# An antibody Fv against a bacterial CRM domain-containing protein

The starting design is an antibody Fv that sits on its target, a bacterial CRM domain-containing protein, mainly through its heavy-chain loops. All structures and binding outcomes here are computed predictions, not experimental measurements.

Target: MATEKKVHKYSEVLTSEQKAKLKGLAHHLKPVVQVGSQGFSETVGKEIALALEKHELIKIQLPGNSDADAKKSQEKELNDILPVHSHLVGRIGRSVILYFEKEPGDAKITLKSL

Starting design: VH: QVQLQHSGGGLEQPGGSLRISCAASGFAFDVFRYSWVRQAPGKGLQWVSTIENFKNKAHYADSVRGRFTVSRDTSKNMVYLQMNSLRVEDTALYYCVKVGYRPDFWGQGTLVTVSS VL: DIQMTQSPATLSVSPGETVTLSCRASQSIEASLAWYRHKAGQAPMILVSGASILASGAPARFSGSGYGTEFTLTITSLQSEDFAVYYCLQSYDYPYTFGQGTKVEVK

Structure prediction before any mutation:
């Protein structure tokens, strides 16, 4: 019968080298989503996830916070709304760099090419 | 607030059919992967099926392939498991699982009992 | 299919102890392993993903390690809620498979 297709094995974590290279690629990006005071609403979460699927490497803008508890809550909310195969690449001030790993046949940016 | 609300469980006879469902709220439904995991009485956890995010591709455990179908309805934020040709060994507590970056989120489960 | 074998089957310990649970895969799964705690009457709770990444919301006393075929979960200073059944799950290849579970019970 037909040959079984090989299933792509997604990365569980990014290496420090991969993060550095992705940060470099993201340097000139403008935030594609600005997260307001309402935080990660369902609409904002969908917008972020769709941008990840479409562009793979994006920058988003978070609300300004100086409160450590607010920063922890913000990070948990972000983790909760991201689709599987997402990676948090890094944070620069209020900007967060996110990467979404797609299958090689669909990907513009592959971790292998980094 | 993230919620996965189960419905559709109950008693069926061997050879019968049942559809169980999981209503999602508090998050963007259509961007996540969903899995069904079950636990038969006195047994451990068993993965049953997965429907991928962004695609309609589904995967099944060998014990249910050809009998069960996982699906989603984006307009209603529902995940379904259609269970046909039920067997006694399908008796279990069935969990709907939203799978994302981290962590996954589990519903409280719905009981399916298959007996004559 | 990839078989996941947990050991020990049952572990009797006192609160405050440090324990290590083991999970072995029948072939390499790289780091595609998760750990769950399952208390009776509740849904399972993920503790660790990617073999060593503490899940959001999981207590800091949990840590995972391993790569390839051998994996461990360490629980430092056991709490009352930690007396439960623990499962490992591989998500390297379909069908996804759980280990048979390790029951951690009070001595």
């Amino acid at each position: 019968m037909a040959t079984e297709k090989k299933v792509h094995k997604y990365s569980e974590v990014l290496t420090s080298e991969q993060k550095a290279k992705l940060k470099g690629l993201a340097h000139h990006l403008k935030p594609v989503v600005q997260v307001g005071s309402q935080g990660f609403s369902e609409t904002v979460g969908k917008e972020i996830a769709l941008a990840l699927e479409k562009h793979e490497l994006i920058k988003i803008q978070l609300p300004g916070n100086s409160d450590a508890d607010a920063k922890k809550s913000q990070e948990k909310e972000l983790n909760d709304i991201l689709p599987v195969h997402s990676h948090l690449v890094g944070r620069i001030g209020r900007s967060v760099i996110l990467y979404f790993e797609k299958e090689p046949g669909d990907a513009k940016i592959t971790l292998k090419s980094l | 607030q993230v919620q996965l609300q189960h419905s559709g469980g109950g008693l069926e006879q061997p050879g019968g059919s049942l559809r169980i469902s999981c209503a999602a709220s508090g998050f963007a439904f259509d961007v996540f992967r969903y899995s069904w995991v079950r636990q038969a009485p006195g047994k451990g956890l068993q993965w049953v099926s997965t429907i991928e995010n962004f695609k309609n591709k589904a995967h099944y455990a060998d014990s249910v392939r050809g009998r069960f179908t996982v699906s989603r309805d984006t307009s209603k934020n529902m995940v379904y498991l259609q269970m046909n040709s039920l067997r006694v060994e399908d008796t279990a507590l069935y969990y709907c699982v939203k799978v994302g970056y981290r962590p996954d989120f589990w519903g409280q489960g719905t009981l399916v009992t298959v007996s004559s | 299919d990839i078989q996941m074998t947990q050991s020990p089957a049952t572990l009797s310990v006192s609160p405050g102890e440090t324990v290590t649970l083991s999970c072995r895969a029948s072939q390499s799964i790289e780091a595609s392993l998760a750990w769950y705690r399952h208390k009776a009457g509740q849904a399972p709770m993920i503790l660790v993903s990617g073999a060593s990444i503490l899940a959001s919301g999981a207590p800091a006393r949990f840590s995972g390690s391993g790569y390839g075929t051998e994996f461990t979960l360490t629980i430092t200073s056991l709490q009352s809620e930690d007396f439960a059944v623990y499962y490992c799950l591989q998500s390297y290849d379909y069908p996804y498979t759980f280990g048979q579970g390790t029951k951690v019970e009070v001595k």

Binder residues carry H: (heavy) or L: (light), and target residues have no prefix. Numbering runs sequentially along each chain rather than by an antibody scheme.

CDR-H1 lies against target helices, with H:A28 and H:D30 at K46, H:V31 at A49 and H:F32 at I81, while H:R33 reaches loop residue V84. In CDR-H2, H:F54 covers a largely nonpolar patch and H:K55 pairs with D106. H:Y101 of CDR-H3 lies along the stretch from N79 to H87, and L:Y92 of CDR-L3 rests on K9.

## The light chain and CDR-H3

The first variant is L:G50->E/L:Y92->M. The glycine grazes E12, and the tyrosine leans on K9. Predicted affinity is far lower than for the start, which remains the running best. The variant cannot be placed reliably. Repulsion between the new glutamate and E12 is plausible, but its effect cannot be separated from losing the ring.

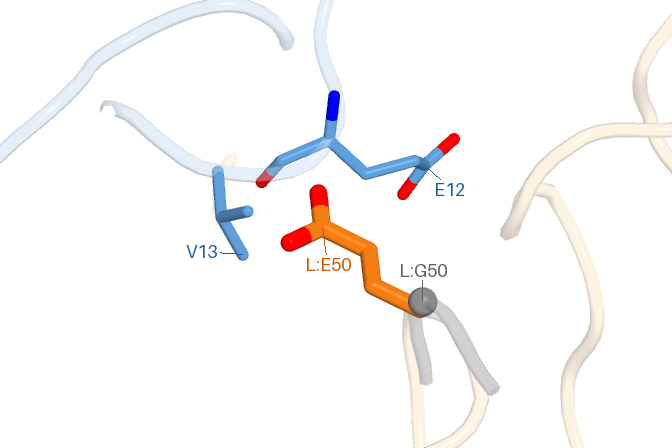
L:G50->E overlaid on the starting pose, with the old residue gray, the new side chain orange, and target E12 and V13 blue. The close-ups each come from a single predicted structure, whose polar contacts are dashed; the text follows the consensus of the predictions, so the two can differ.

H:Y101->P replaces a tyrosine that contacts N79, L82, S86 and H87 and shares a backbone hydrogen bond with L82. Modelled binding after this edit is much weaker, and it is dropped. No dependable pose emerges. Proline lacks an amide hydrogen and restricts the backbone, so it probably disrupts the pairing with L82.

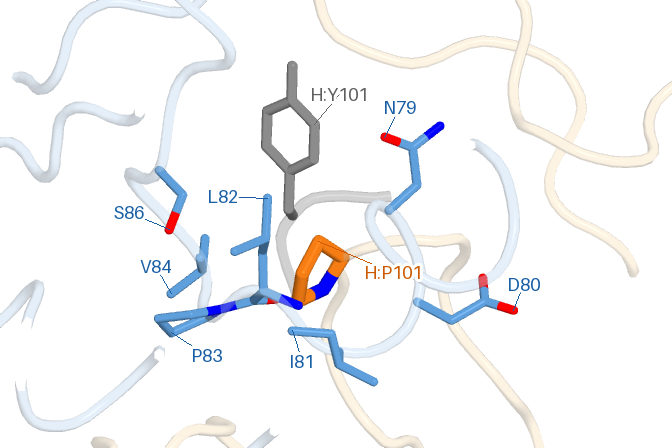
H:Y101->P overlaid on the starting pose near target N79, L82 and S86.

L:S32->N/L:S91->D changes two serines that only brush E12. The pair makes for a far worse predicted binder and is discarded. With no trustworthy pose, the cause is a guess: an added acid may repel E12, or the larger side chains may crowd it.

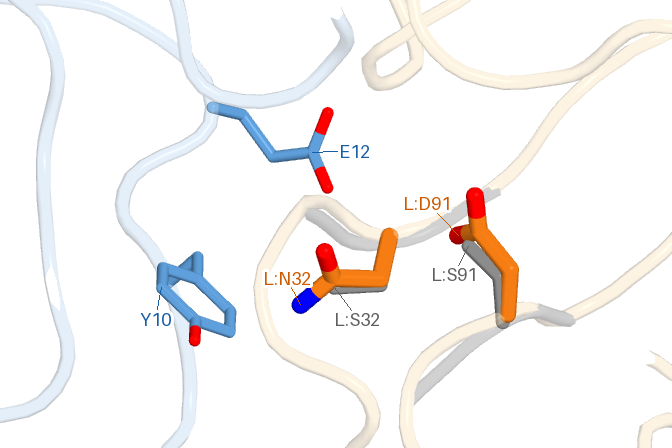
L:S32->N/L:S91->D overlaid on the starting pose near target Y10 and E12.

H:Y101->W/L:Y92->N enlarges the ring beside L82 and removes the one on K9. Following these edits, the Fv is expected to bind much more weakly, so the start stays. The variant's placement is uncertain. Tryptophan may be too bulky, though neither edit is tested alone.

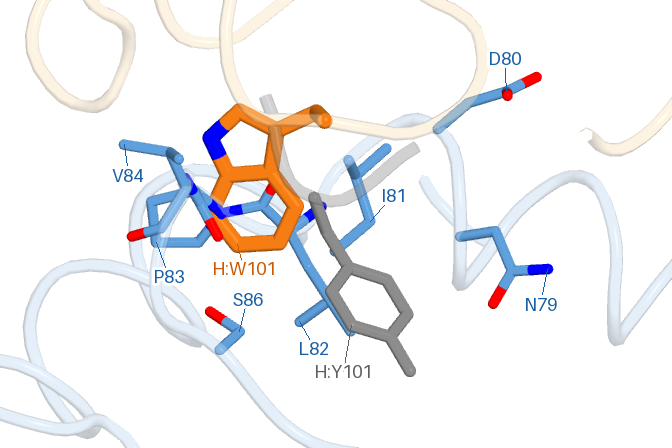
H:Y101->W overlaid on the starting pose near target N79, L82 and S86.

## CDR-H2 and CDR-H1

H:F54->Y/H:K55->R alters the phenylalanine against A49, E53, P83 and F100, and the lysine salt-bridged to D106. In computed binding, this is a large step backward, and neither edit is kept. No convincing pose is found. Both edits look conservative, but the patch may not accommodate a hydroxyl, or arginine may fit poorly beside D106.

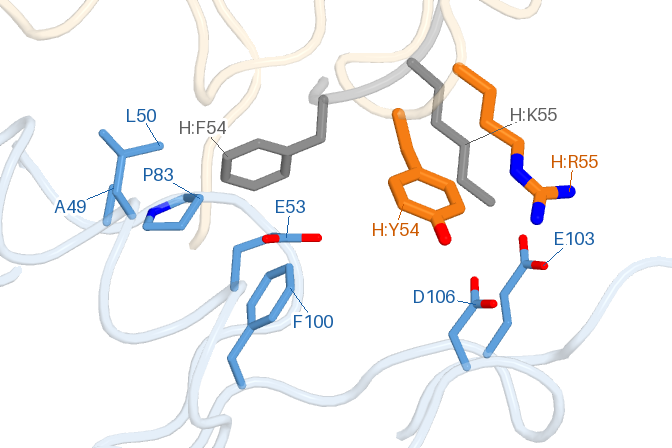
H:F54->Y/H:K55->R overlaid on the starting pose near target A49, E53, P83, F100 and D106.

H:F27->P/H:F32->L removes two rings, one skimming E42 and the other resting on I81. Predicted affinity falls far below the running best, which stands. The model settles on no clear arrangement. Proline may distort CDR-H1, or leucine may cover I81 less well.

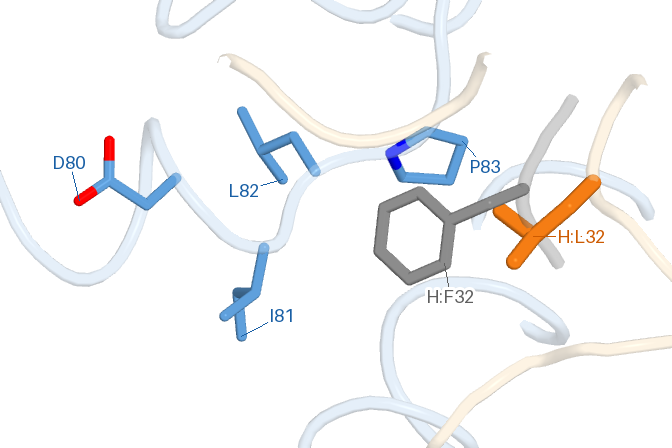
H:F32->L beside target D80, I81, L82 and P83.

H:D30->E/H:A58->T lengthens the acid paired with K46 and changes a CDR-H2 residue with no lasting target contact. Modelled binding is stronger, and this variant becomes the running best. H:E30 keeps the salt bridge and also packs against K46, while H:T58 still makes no steady contact. The extra methylene might help, but the pair does not show which edit matters.

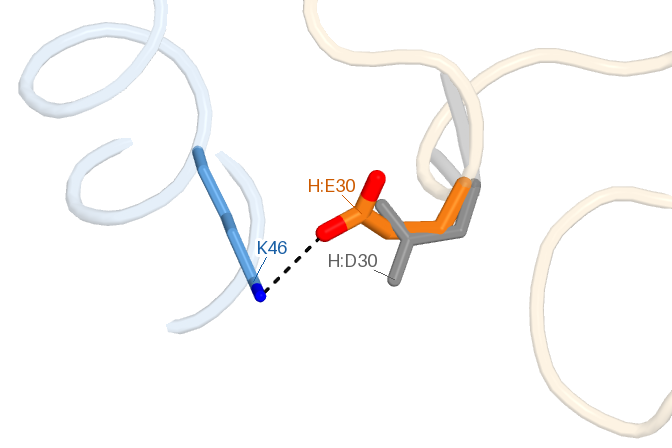
H:D30->E beside target K46.

## Around target N79, K9 and K46

In H:P103->S/L:D93->E, the outgoing CDR-H3 proline lightly touches D80, and the CDR-L3 aspartate forms salt bridges with K6 and K9. The edits make for a better predicted binder, and both carry forward. H:S103 hydrogen-bonds to D80 and the N79 backbone, while L:E93 keeps only the K9 bridge. Elsewhere, H:R102 gains a salt bridge with E12 and packing against N79, and L:S56 gains a hydrogen bond to D80. Replacing proline may let CDR-H3 settle against the helix, although neither edit is isolated.

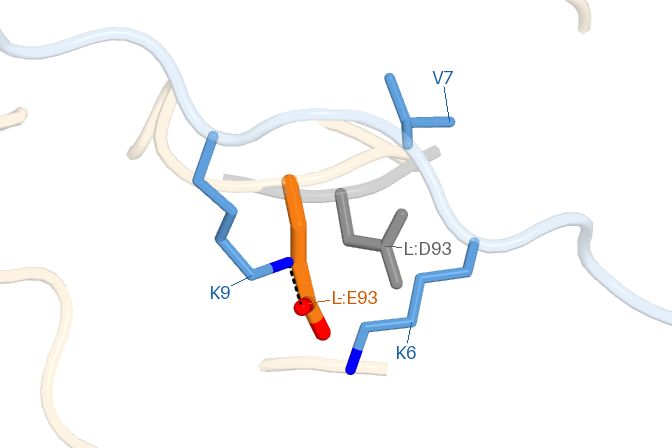
L:D93->E beside target K6, V7 and K9.

H:Y101->P returns on this new background, where the tyrosine has its earlier contacts plus a hydrogen bond to the L88 backbone. Following the edit, the Fv is predicted to bind far more weakly, so tyrosine stays. Proline touches L82 and V84 but makes neither hydrogen bond, and H:R102 loses its bridge to E12. This supports a role for backbone pairing, though lost side-chain packing may also count.

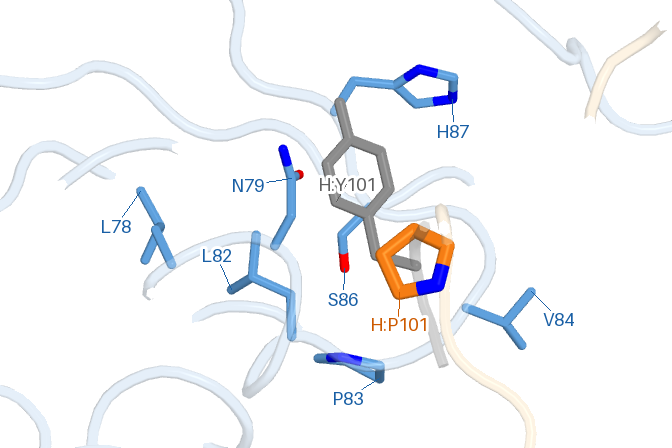
H:Y101->P among target N79, L82, V84, S86 and H87.

H:E30->D shortens the glutamate that both packs and pairs with K46. In computed binding, this is neither a gain nor a loss, and the running best keeps glutamate. Aspartate retains the salt bridge without the packing. That packing therefore seems to matter little here, and the contacts leave the earlier gain from H:D30->E/H:A58->T unexplained.

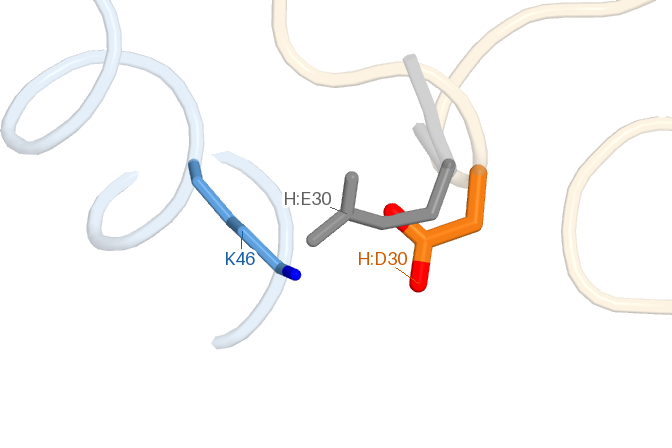
H:E30->D beside target K46.

H:Y101->F removes the hydroxyl from the tyrosine that hydrogen-bonds to the L82 and L88 backbones. Predicted affinity is similar, and the edit is not adopted. Phenylalanine preserves the ring's packing and the L82 bond. The L88 bond disappears, as does the contact of H:F54 with A49, so the hydroxyl appears dispensable.

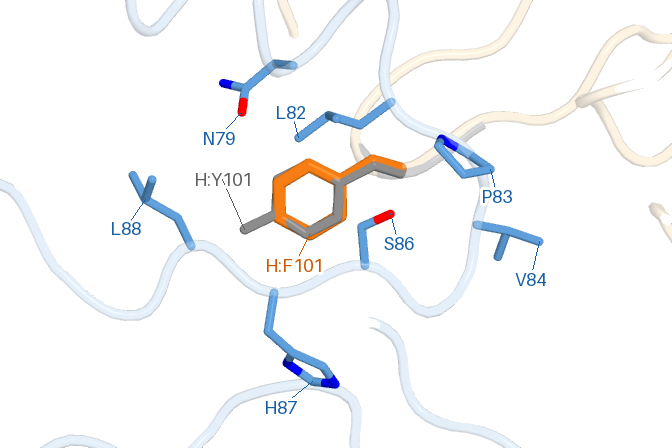
H:Y101->F among target N79, L82, S86, H87 and L88.

## The target's V84 loop and its flanks

H:N53->Q extends a CDR-H2 amide that only just reaches P83, V84 and F100. Modelled binding after the edit is stronger, making this the running best. Glutamine packs against all three and hydrogen-bonds to the V84 backbone. This single edit earns the credit, probably because the added reach closes a gap and brings the amide within bonding distance.

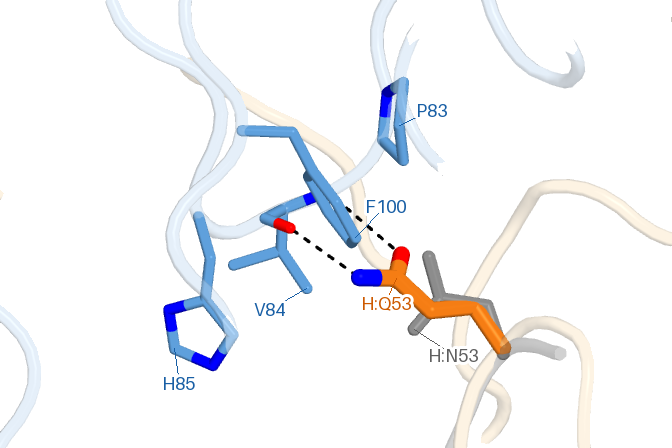
H:N53->Q beside target P83, V84, H85 and F100.

H:Y101->R puts a charged chain in place of the ring lying against N79, L82, S86 and H87. It makes for an essentially unchanged predicted binder, and tyrosine is retained. Arginine keeps the L82 backbone bond, packs against L82, S86 and H87, and hydrogen-bonds to N79 and the S86 backbone. A long side chain can apparently stand in for the ring.

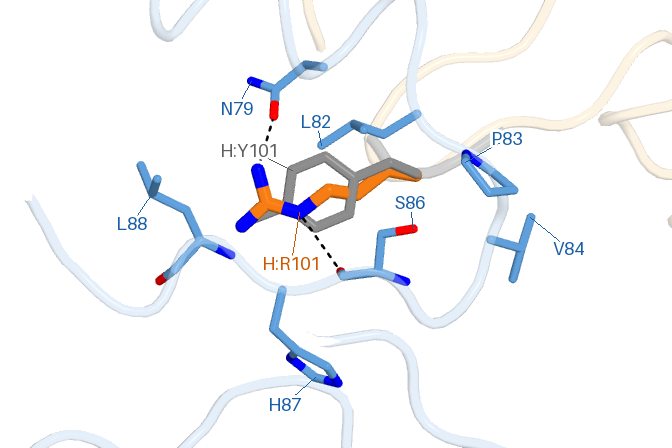
H:Y101->R among target N79, L82, S86 and H87.

H:S103->K/L:Y92->S replaces the serine bonded to the N79 backbone and the tyrosine that meets K9 through packing and a backbone hydrogen bond. The Fv is expected to bind about as strongly as before, and the running best is unchanged. H:K103 only grazes N79 and D80, as L:S92 does K9. H:Q53 loses contact with P83, and H:K57 loses a salt bridge to E103. New packing of H:F27 against E42 and I81, and of H:F32 against P83, may compensate.

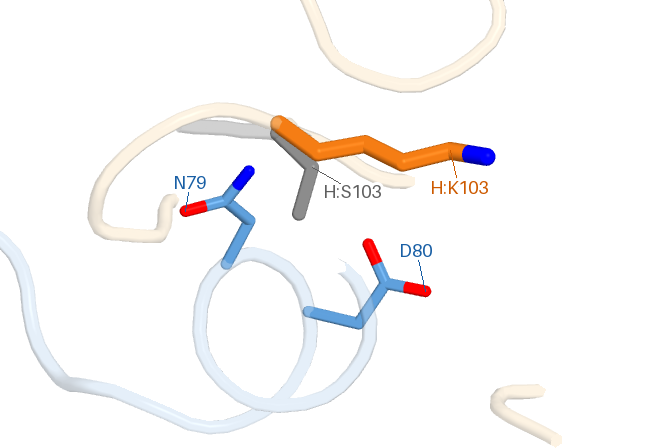
H:S103->K beside target N79 and D80.

H:F54->L/H:Y101->A shrinks two aromatic residues, the first covering A49, L50, E53, P83 and F100, the second N79, L82, S86 and H87. In predicted binding, this is a large step backward, and the pair is dropped. Leucine reaches only E53, and H:Q53 loses its packing against P83 and V84. Alanine keeps the backbone bond but packs against just L82 and S86. Lost surface contact is the likely cause, though each edit's share is unknown.

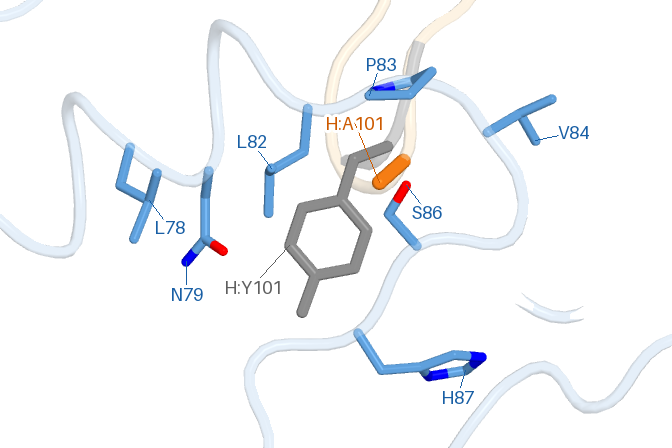
H:Y101->A among target N79, L82, S86 and H87.

## The whole interface

The overall best design carries H:D30->E/H:N53->Q/H:A58->T/H:P103->S/L:D93->E. It is predicted to bind far better than the start, and its interface is modelled with confidence.

Final design: VH: QVQLQHSGGGLEQPGGSLRISCAASGFAFEVFRYSWVRQAPGKGLQWVSTIEQFKNKTHYADSVRGRFTVSRDTSKNMVYLQMNSLRVEDTALYYCVKVGYRSDFWGQGTLVTVSS VL: DIQMTQSPATLSVSPGETVTLSCRASQSIEASLAWYRHKAGQAPMILVSGASILASGAPARFSGSGYGTEFTLTITSLQSEDFAVYYCLQSYEYPYTFGQGTKVEVK

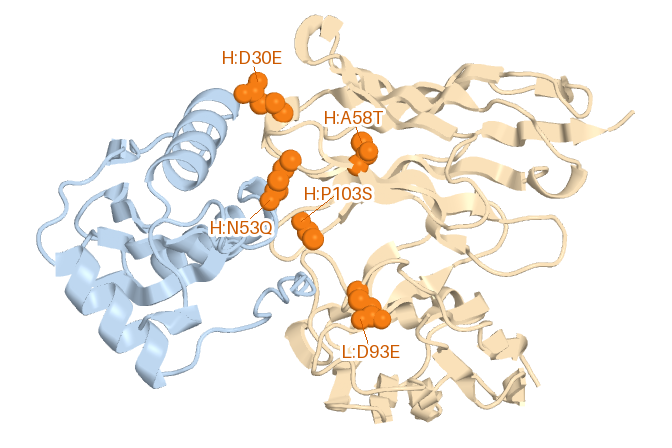
The final complex, with the target pale blue, the binder pale orange, and side chains that differ from the start as orange spheres.

The predictions favor a binder that covers the target from N79 to H87, along with the patch formed by A49, L50, P83 and F100. Glutamine at H:53 gives the clearest single gain, next to phenylalanine at H:54. H:101 appears to need backbone pairing with L82 and a substantial side chain, with tyrosine, phenylalanine and arginine faring alike.

Around this core, either acid at H:30 suits K46, and lysines at H:55 and H:57 meet D106 and E103. Serine at H:103 and glutamate at L:93 are favored as a pair, though H:103 and L:92 tolerate a joint change.

The predictions most clearly disfavor proline at H:101. Other warnings come only from paired edits and are less certain: new acids near E12, tryptophan or alanine at H:101, tyrosine or leucine at H:54, and removal of the CDR-H1 phenylalanines.